# Tuning a minibinder against a PadR-like regulator

The starting design is a helical, 87-residue minibinder that rests its second and third helices against the target, a PadR-like family transcriptional regulator from Thomasclavelia.

Target sequence: MLNKNNLYKLEMLLLGILIKQDCYGYEITKLIKNYSNDLIVIKDGTMHLILYKLLDERFISCYDKVVARKVRVYYHIEPAGIDKFKSMVIDFDNMLKGINNITAIIHMNNKKDEKLSIIDNKFVFYNTPLR

Starting design: MLSPETRRLLEEFRAAAERKFEEFRNSPDPEDGFQDFMQDYMAEIFEAVDDEDGSEDDFFEVDRAFRDAQREWRALVEERERRRRRR

Binder helix 2 lays M42 and F46 against the target helix bearing H48, L49 and Y52. Binder helix 3 touches that helix too, then reaches across to the strand carrying target V71, R72 and V73, with salt bridges around the rim. All structures and binding outcomes here are computed, not measured.

Each candidate alters the parent sequence, meaning the best design so far. Residues belong to the binder unless marked as the target's.

## 1. A15->P and R71->A

With A15->P and R71->A, predicted binding is essentially unchanged, and the parent sequence stays. Neither site, in helix 1 and helix 3 respectively, holds a steady target contact before or after.

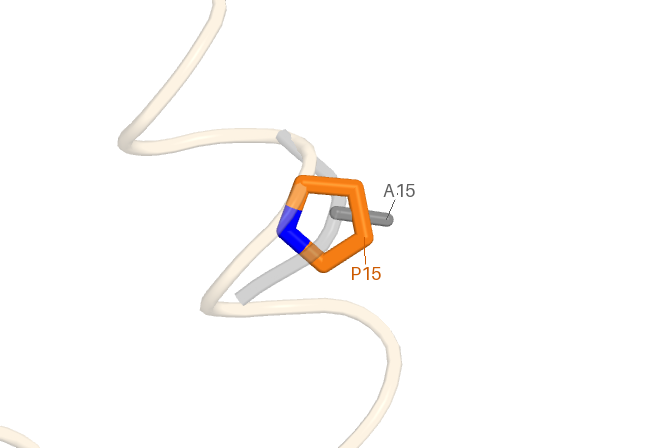
A15->P, with no target residue near enough to draw; close-ups show old side chains in gray, new ones in orange and target residues in blue. The close-ups each come from a single predicted structure, whose polar contacts are dashed; the text goes by what most predictions agree on, which may be fewer bonds.

## 2. F60->H and F66->E

F60->H with F66->E brings a large predicted loss, leaving no reliable binding mode. In the parent sequence, these helix 3 rings cover target V71 and V73 (F60) and target Y52 (F66). Polar replacements probably suit those greasy surfaces poorly.

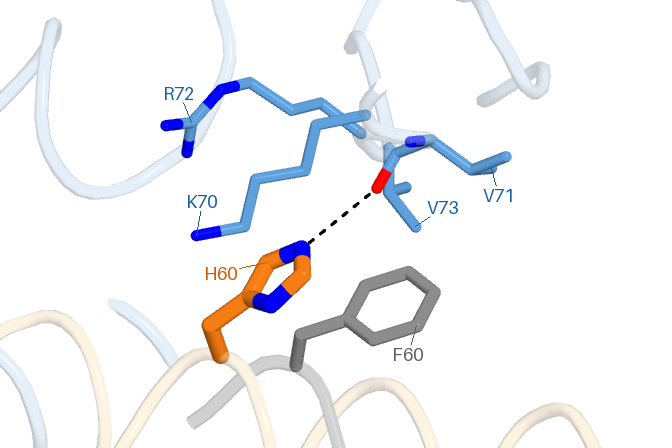
F60->H beside target K70, V71, R72 and V73.

## 3. F60->L and R67->T

The candidate carrying F60->L and R67->T is expected to be a weaker binder. L60 trades target V71 and V73 for target R72. R67 had engaged target Y52, V73 and D64, whereas T67 reaches only target C62. A new salt bridge from R71 to target D64 does not compensate, perhaps because both shorter side chains uncover target V73.

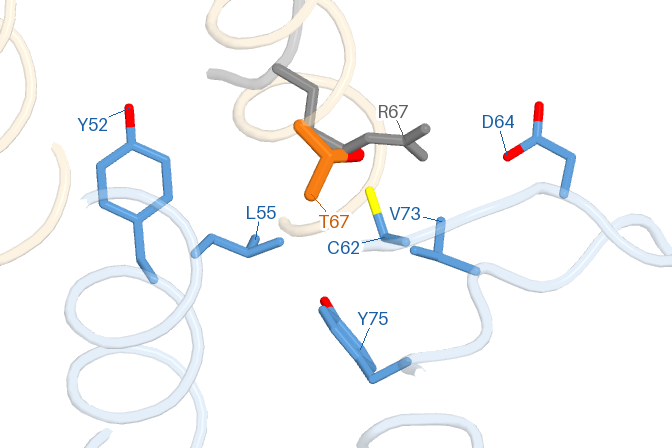
R67->T near target Y52, C62, D64 and V73.

## 4. D50->T and F60->L

D50->T plus F60->L is predicted to diminish binding sharply, and the binder cannot be placed with confidence. D50, in helix 2, normally lies against target K43 and hydrogen-bonds to the backbone of target D44 and G45. A carboxylate suits the exposed amides at the start of a helix. Since L60 still allowed docking in candidate 3, suspicion falls on T50, though it is not tested alone.

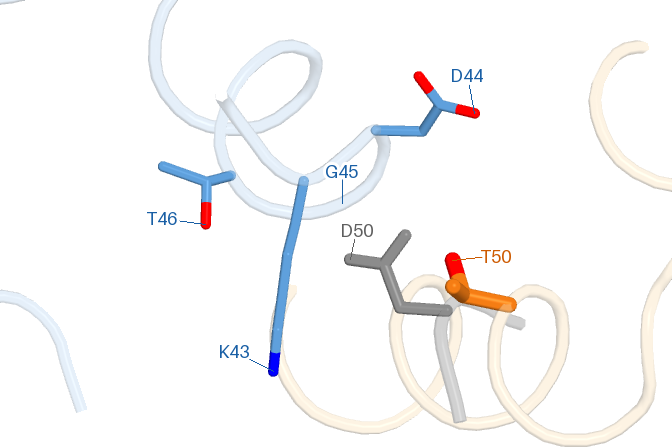
D50->T beside target K43, D44, G45 and T46.

## 5. F46->K and D63->E

Combining F46->K with D63->E gives a steep predicted loss and no dependable complex. F46 had covered target G45, H48, L49 and Y52, while D63 hydrogen-bonded to target Y52. Lysine likely brings charge into a largely nonpolar patch, and the longer glutamate may overshoot its partner.

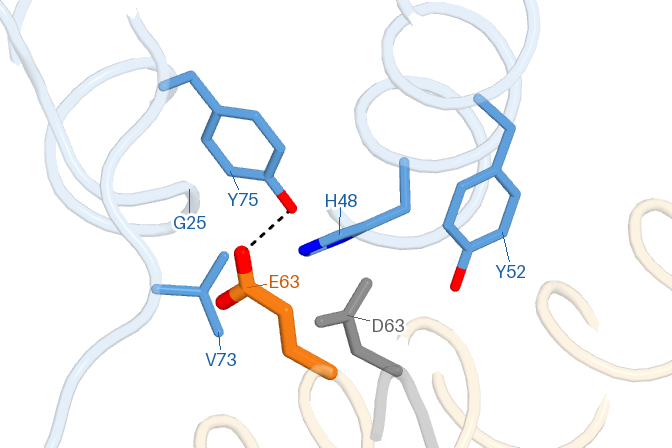
D63->E near target H48, Y52, V73 and Y75.

## 6. E56->H and D63->P

E56->H and D63->P are expected to make a much weaker binder, with no convincing docked structure. Histidine lacks the negative charge with which E56, lying against target Y26, pairs with target R72. Proline removes the side-chain hydrogen bond to target Y52 and may also distort helix 3.

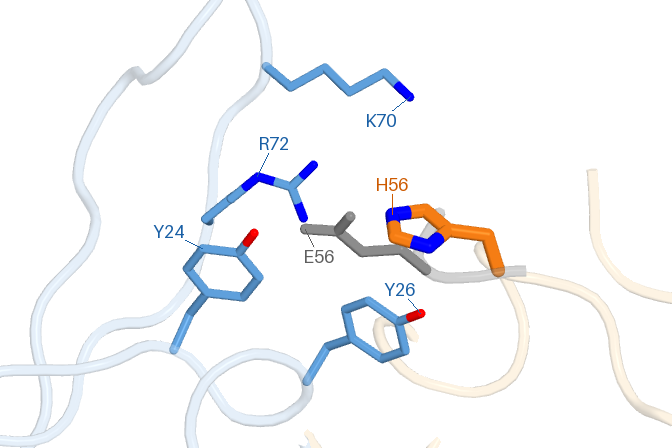
E56->H among target Y24, Y26, K70 and R72.

## 7. E56->L and R64->Y

A large predicted loss follows E56->L and R64->Y, and the binder's position becomes uncertain. These helix 3 residues had formed salt bridges with target R72 and target D64, respectively. Neutral replacements can supply neither, which plausibly loosens the helix.

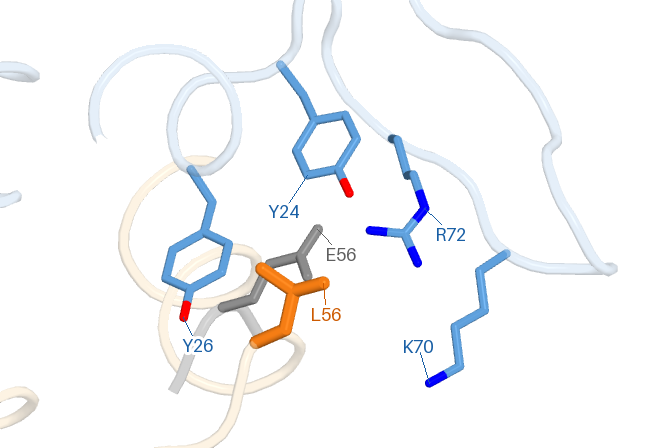
E56->L among target Y24, Y26, K70 and R72.

## 8. F46->H and D63->M

F46->H with D63->M is predicted to diminish binding severely; no trustworthy arrangement emerges. Histidine offers a smaller, more polar ring to the patch around target G45 and L49, and methionine cannot reproduce the aspartate's hydrogen bonding to target Y52. Either could be responsible.

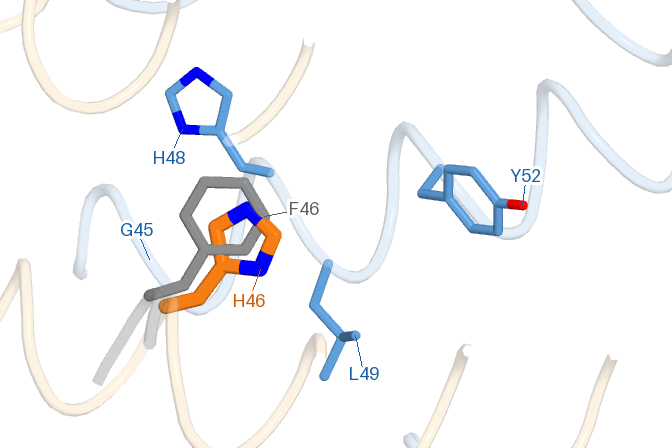
F46->H facing target G45, H48, L49 and Y52.

## 9. F59->L and R64->K

F59->L and R64->K yield a predicted loss. On helix 3, L59 still touches target D44 and H48 but no longer target G45. K64 keeps the positive charge yet loses the salt bridge to target D64. Both substitutions are conservative, so reach and shape appear to matter here.

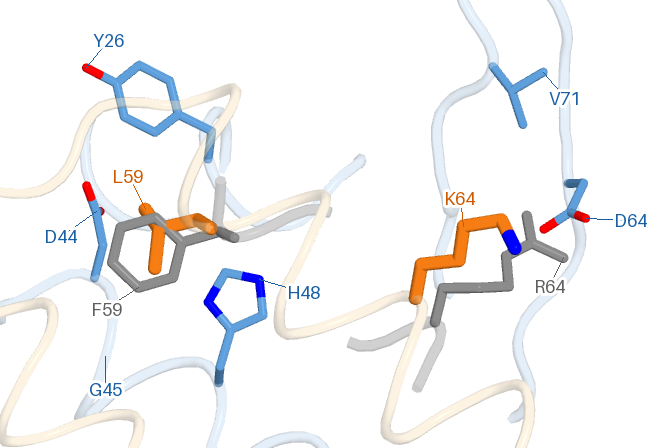
F59->L and R64->K with target D44, G45, H48 and D64.

## 10. R67->L and Q70->H

R67->L with Q70->H is predicted to boost binding, and this candidate becomes the parent sequence. L67 gives up target Y52 and D64 but nestles against target C62 and V73, keeping the valine contact that T67 lacked. Q70 had only grazed the target; H70 hydrogen-bonds to target Y52 and lies against it and target L55 and D56.

Nearby, Q35 gains hydrogen bonds to target Y52 and D56, while D63 loses its own to target Y52. A snugger fit for helix 3 may explain the result, but the credit belongs to the pair.

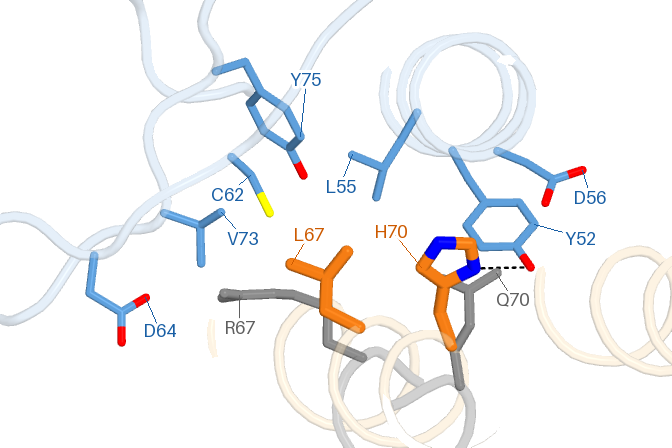
R67->L and Q70->H with target Y52, L55, D56, C62 and V73.

## 11. E56->M and E78->Q

With E56->M and E78->Q, the design is expected to be a far weaker binder. M56 stays against target Y24 but loses the hydrogen bond to it, the contact with target Y26 and the salt bridge to target R72. Farther along helix 3, Q78 drops the salt bridge to target R58. Removing acids opposite target arginines again looks costly.

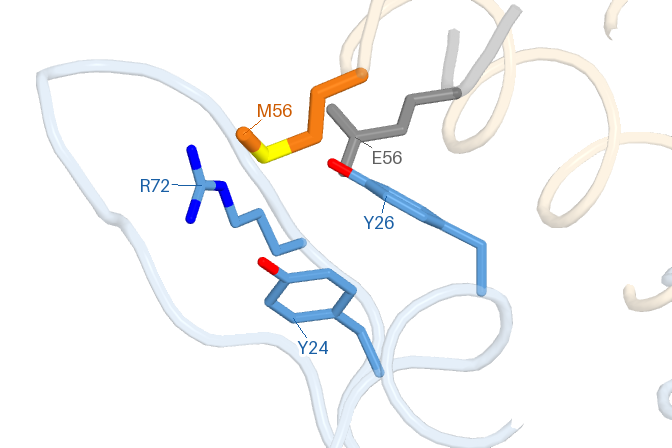
E56->M beside target Y24, Y26 and R72.

## 12. Q35->R and Q39->L

Q35->R and Q39->L produce a predicted gain, and both pass into the parent sequence. On helix 2, R35 replaces hydrogen bonds to target Y52 and D56 with salt bridges to target D56 and E57. Q39 had no steady contact, but L39 rests on target Y52 and K53. A cation suits the acidic pair, and leucine suits the ring and the lysine's aliphatic stem, so both may contribute.

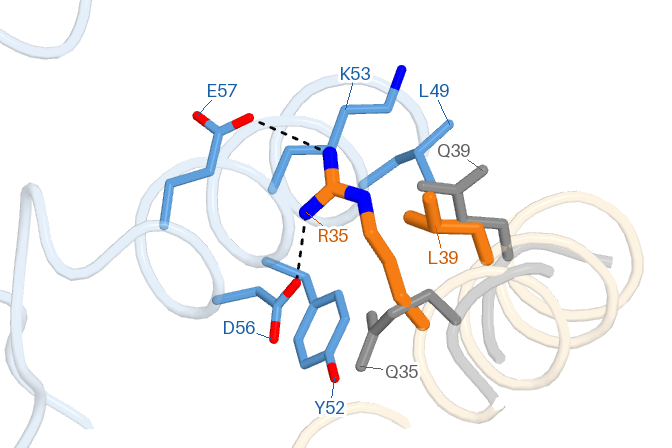
Q35->R and Q39->L with target Y52, K53, D56 and E57.

## 13. L39->V and D50->N

L39->V with D50->N is predicted to diminish binding greatly. V39 keeps target Y52 but exchanges target K53 for L49. N50 merely brushes the target, losing the hydrogen bond to the backbone of target G45. Asparagine is close to aspartate in size, so, as with threonine, the missing charge may matter.

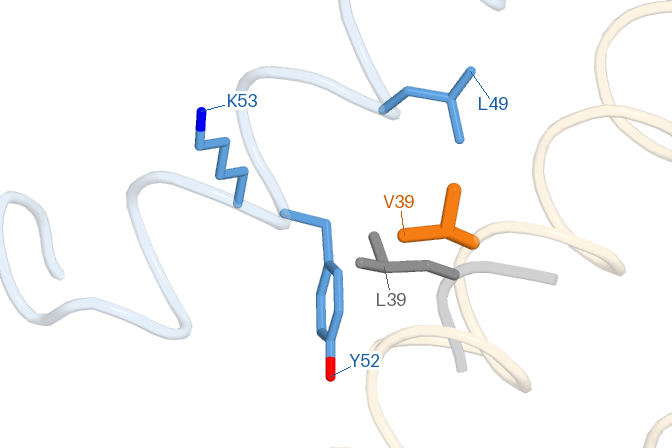
L39->V near target L49, Y52 and K53.

## 14. M42->E and F46->Y

The pair M42->E and F46->Y incurs a heavy predicted loss. E42 keeps target Y52 but loses target L49. Y46 actually touches more than F46 did, adding target L49 and a hydrogen bond to target Y52, yet R35 loses its salt bridges. The added polarity probably suits this nonpolar patch badly despite the extra contacts.

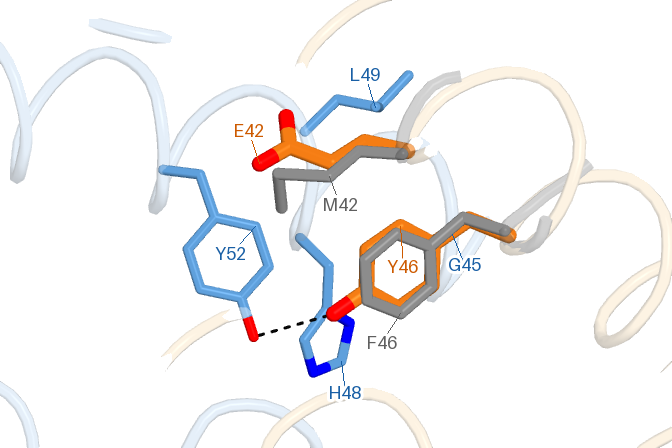
M42->E and F46->Y against target G45, H48, L49 and Y52.

## 15. E23->A and A75->E

E23->A and A75->E leave predicted binding about level, so the parent sequence is retained. These positions, in helix 1 and helix 3 respectively, make no lasting target contact in either form.

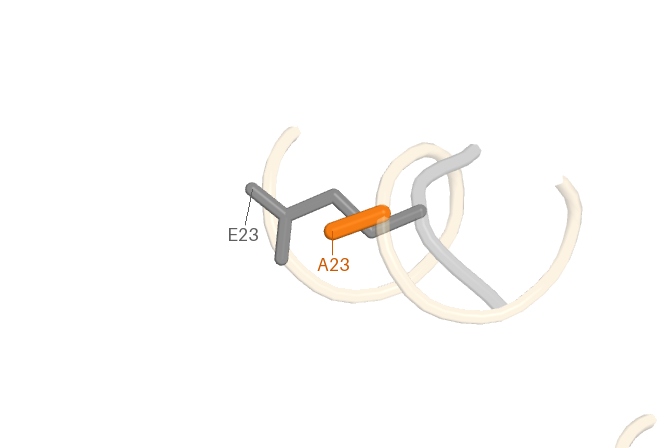
E23->A, with no target residue close enough to show.

## 16. E56->R and F60->V

E56->R plus F60->V is expected to give a weaker binder. R56 still meets target Y26 but cannot pair with the like-charged target R72. V60 loses the ring's contacts with target V71, R72 and V73, presumably because it is too short.

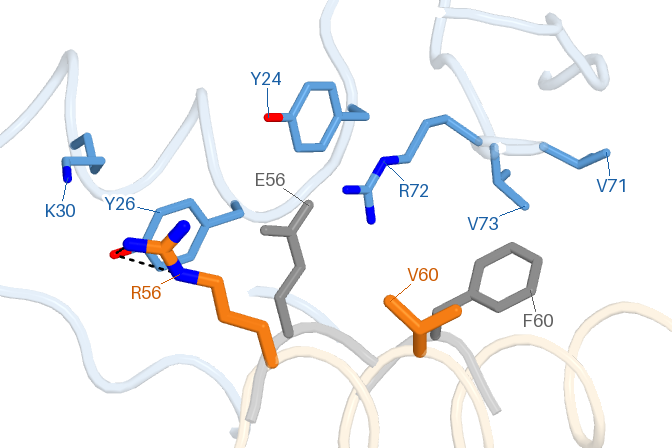
E56->R and F60->V near target Y26, V71, R72 and V73.

## 17. R35->Q and F60->D

R35->Q and F60->D result in a predicted loss. The restored Q35 touches target L49 instead of pairing with target D56 and E57, and L39 slips off target Y52 and K53. D60 retains only target R72, suggesting that an opposite charge is a poor substitute for covering the neighboring valines.

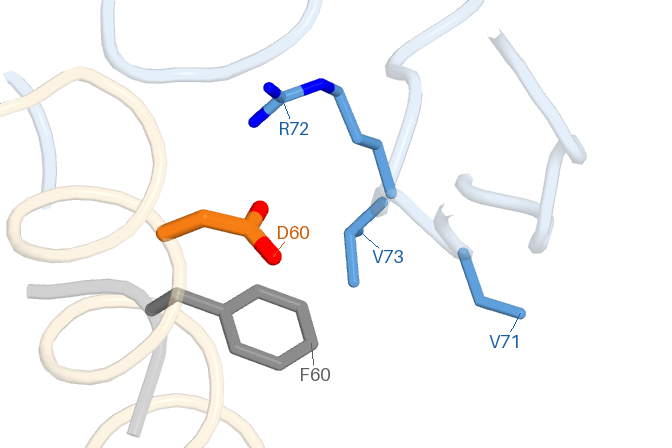
R35->Q is not drawn, while F60->D is shown beside target V71, R72 and V73.

## The resulting design

Candidate 12 is the best overall, combining Q35->R, Q39->L, R67->L and Q70->H. It is expected to be a much stronger binder than the starting design, and its interface is modelled with confidence.

Final design: MLSPETRRLLEEFRAAAERKFEEFRNSPDPEDGFRDFMLDYMAEIFEAVDDEDGSEDDFFEVDRAFLDAHREWRALVEERERRRRRR

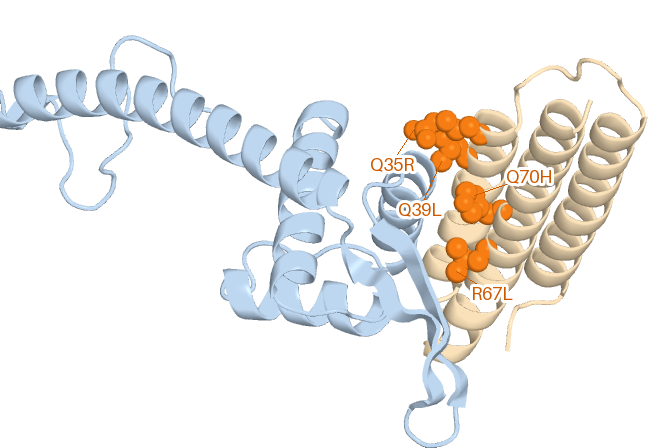
The final complex, with the target in pale blue, the binder in pale orange and side chains that differ from the start as orange spheres.

## What the predictions favor

Because mutations come in pairs, these single-position preferences are inferences. Along the target's H48, L49 and Y52 helix, the predictions favor nonpolar side chains: L39, M42, F46 and F59, with H70 adding a hydrogen bond to target Y52. On the target's strands, they favor the large ring of F60 over target V71 and V73, and L67 against target C62 and V73.

Around that core, they favor matched charges: R35 opposite target D56 and E57, E56 opposite target R72, R64 opposite target D64, and D50 beside target K43 and the backbone of target G45. The short D63 also seems worth keeping; in the final design it touches target H48 and hydrogen-bonds to target Y75.

The predictions argue against shrinking the interface phenylalanines, adding polarity at 42, 46 or 60, and neutralizing or reversing the paired charges. Changes at positions that stay clear of the target make little predicted difference.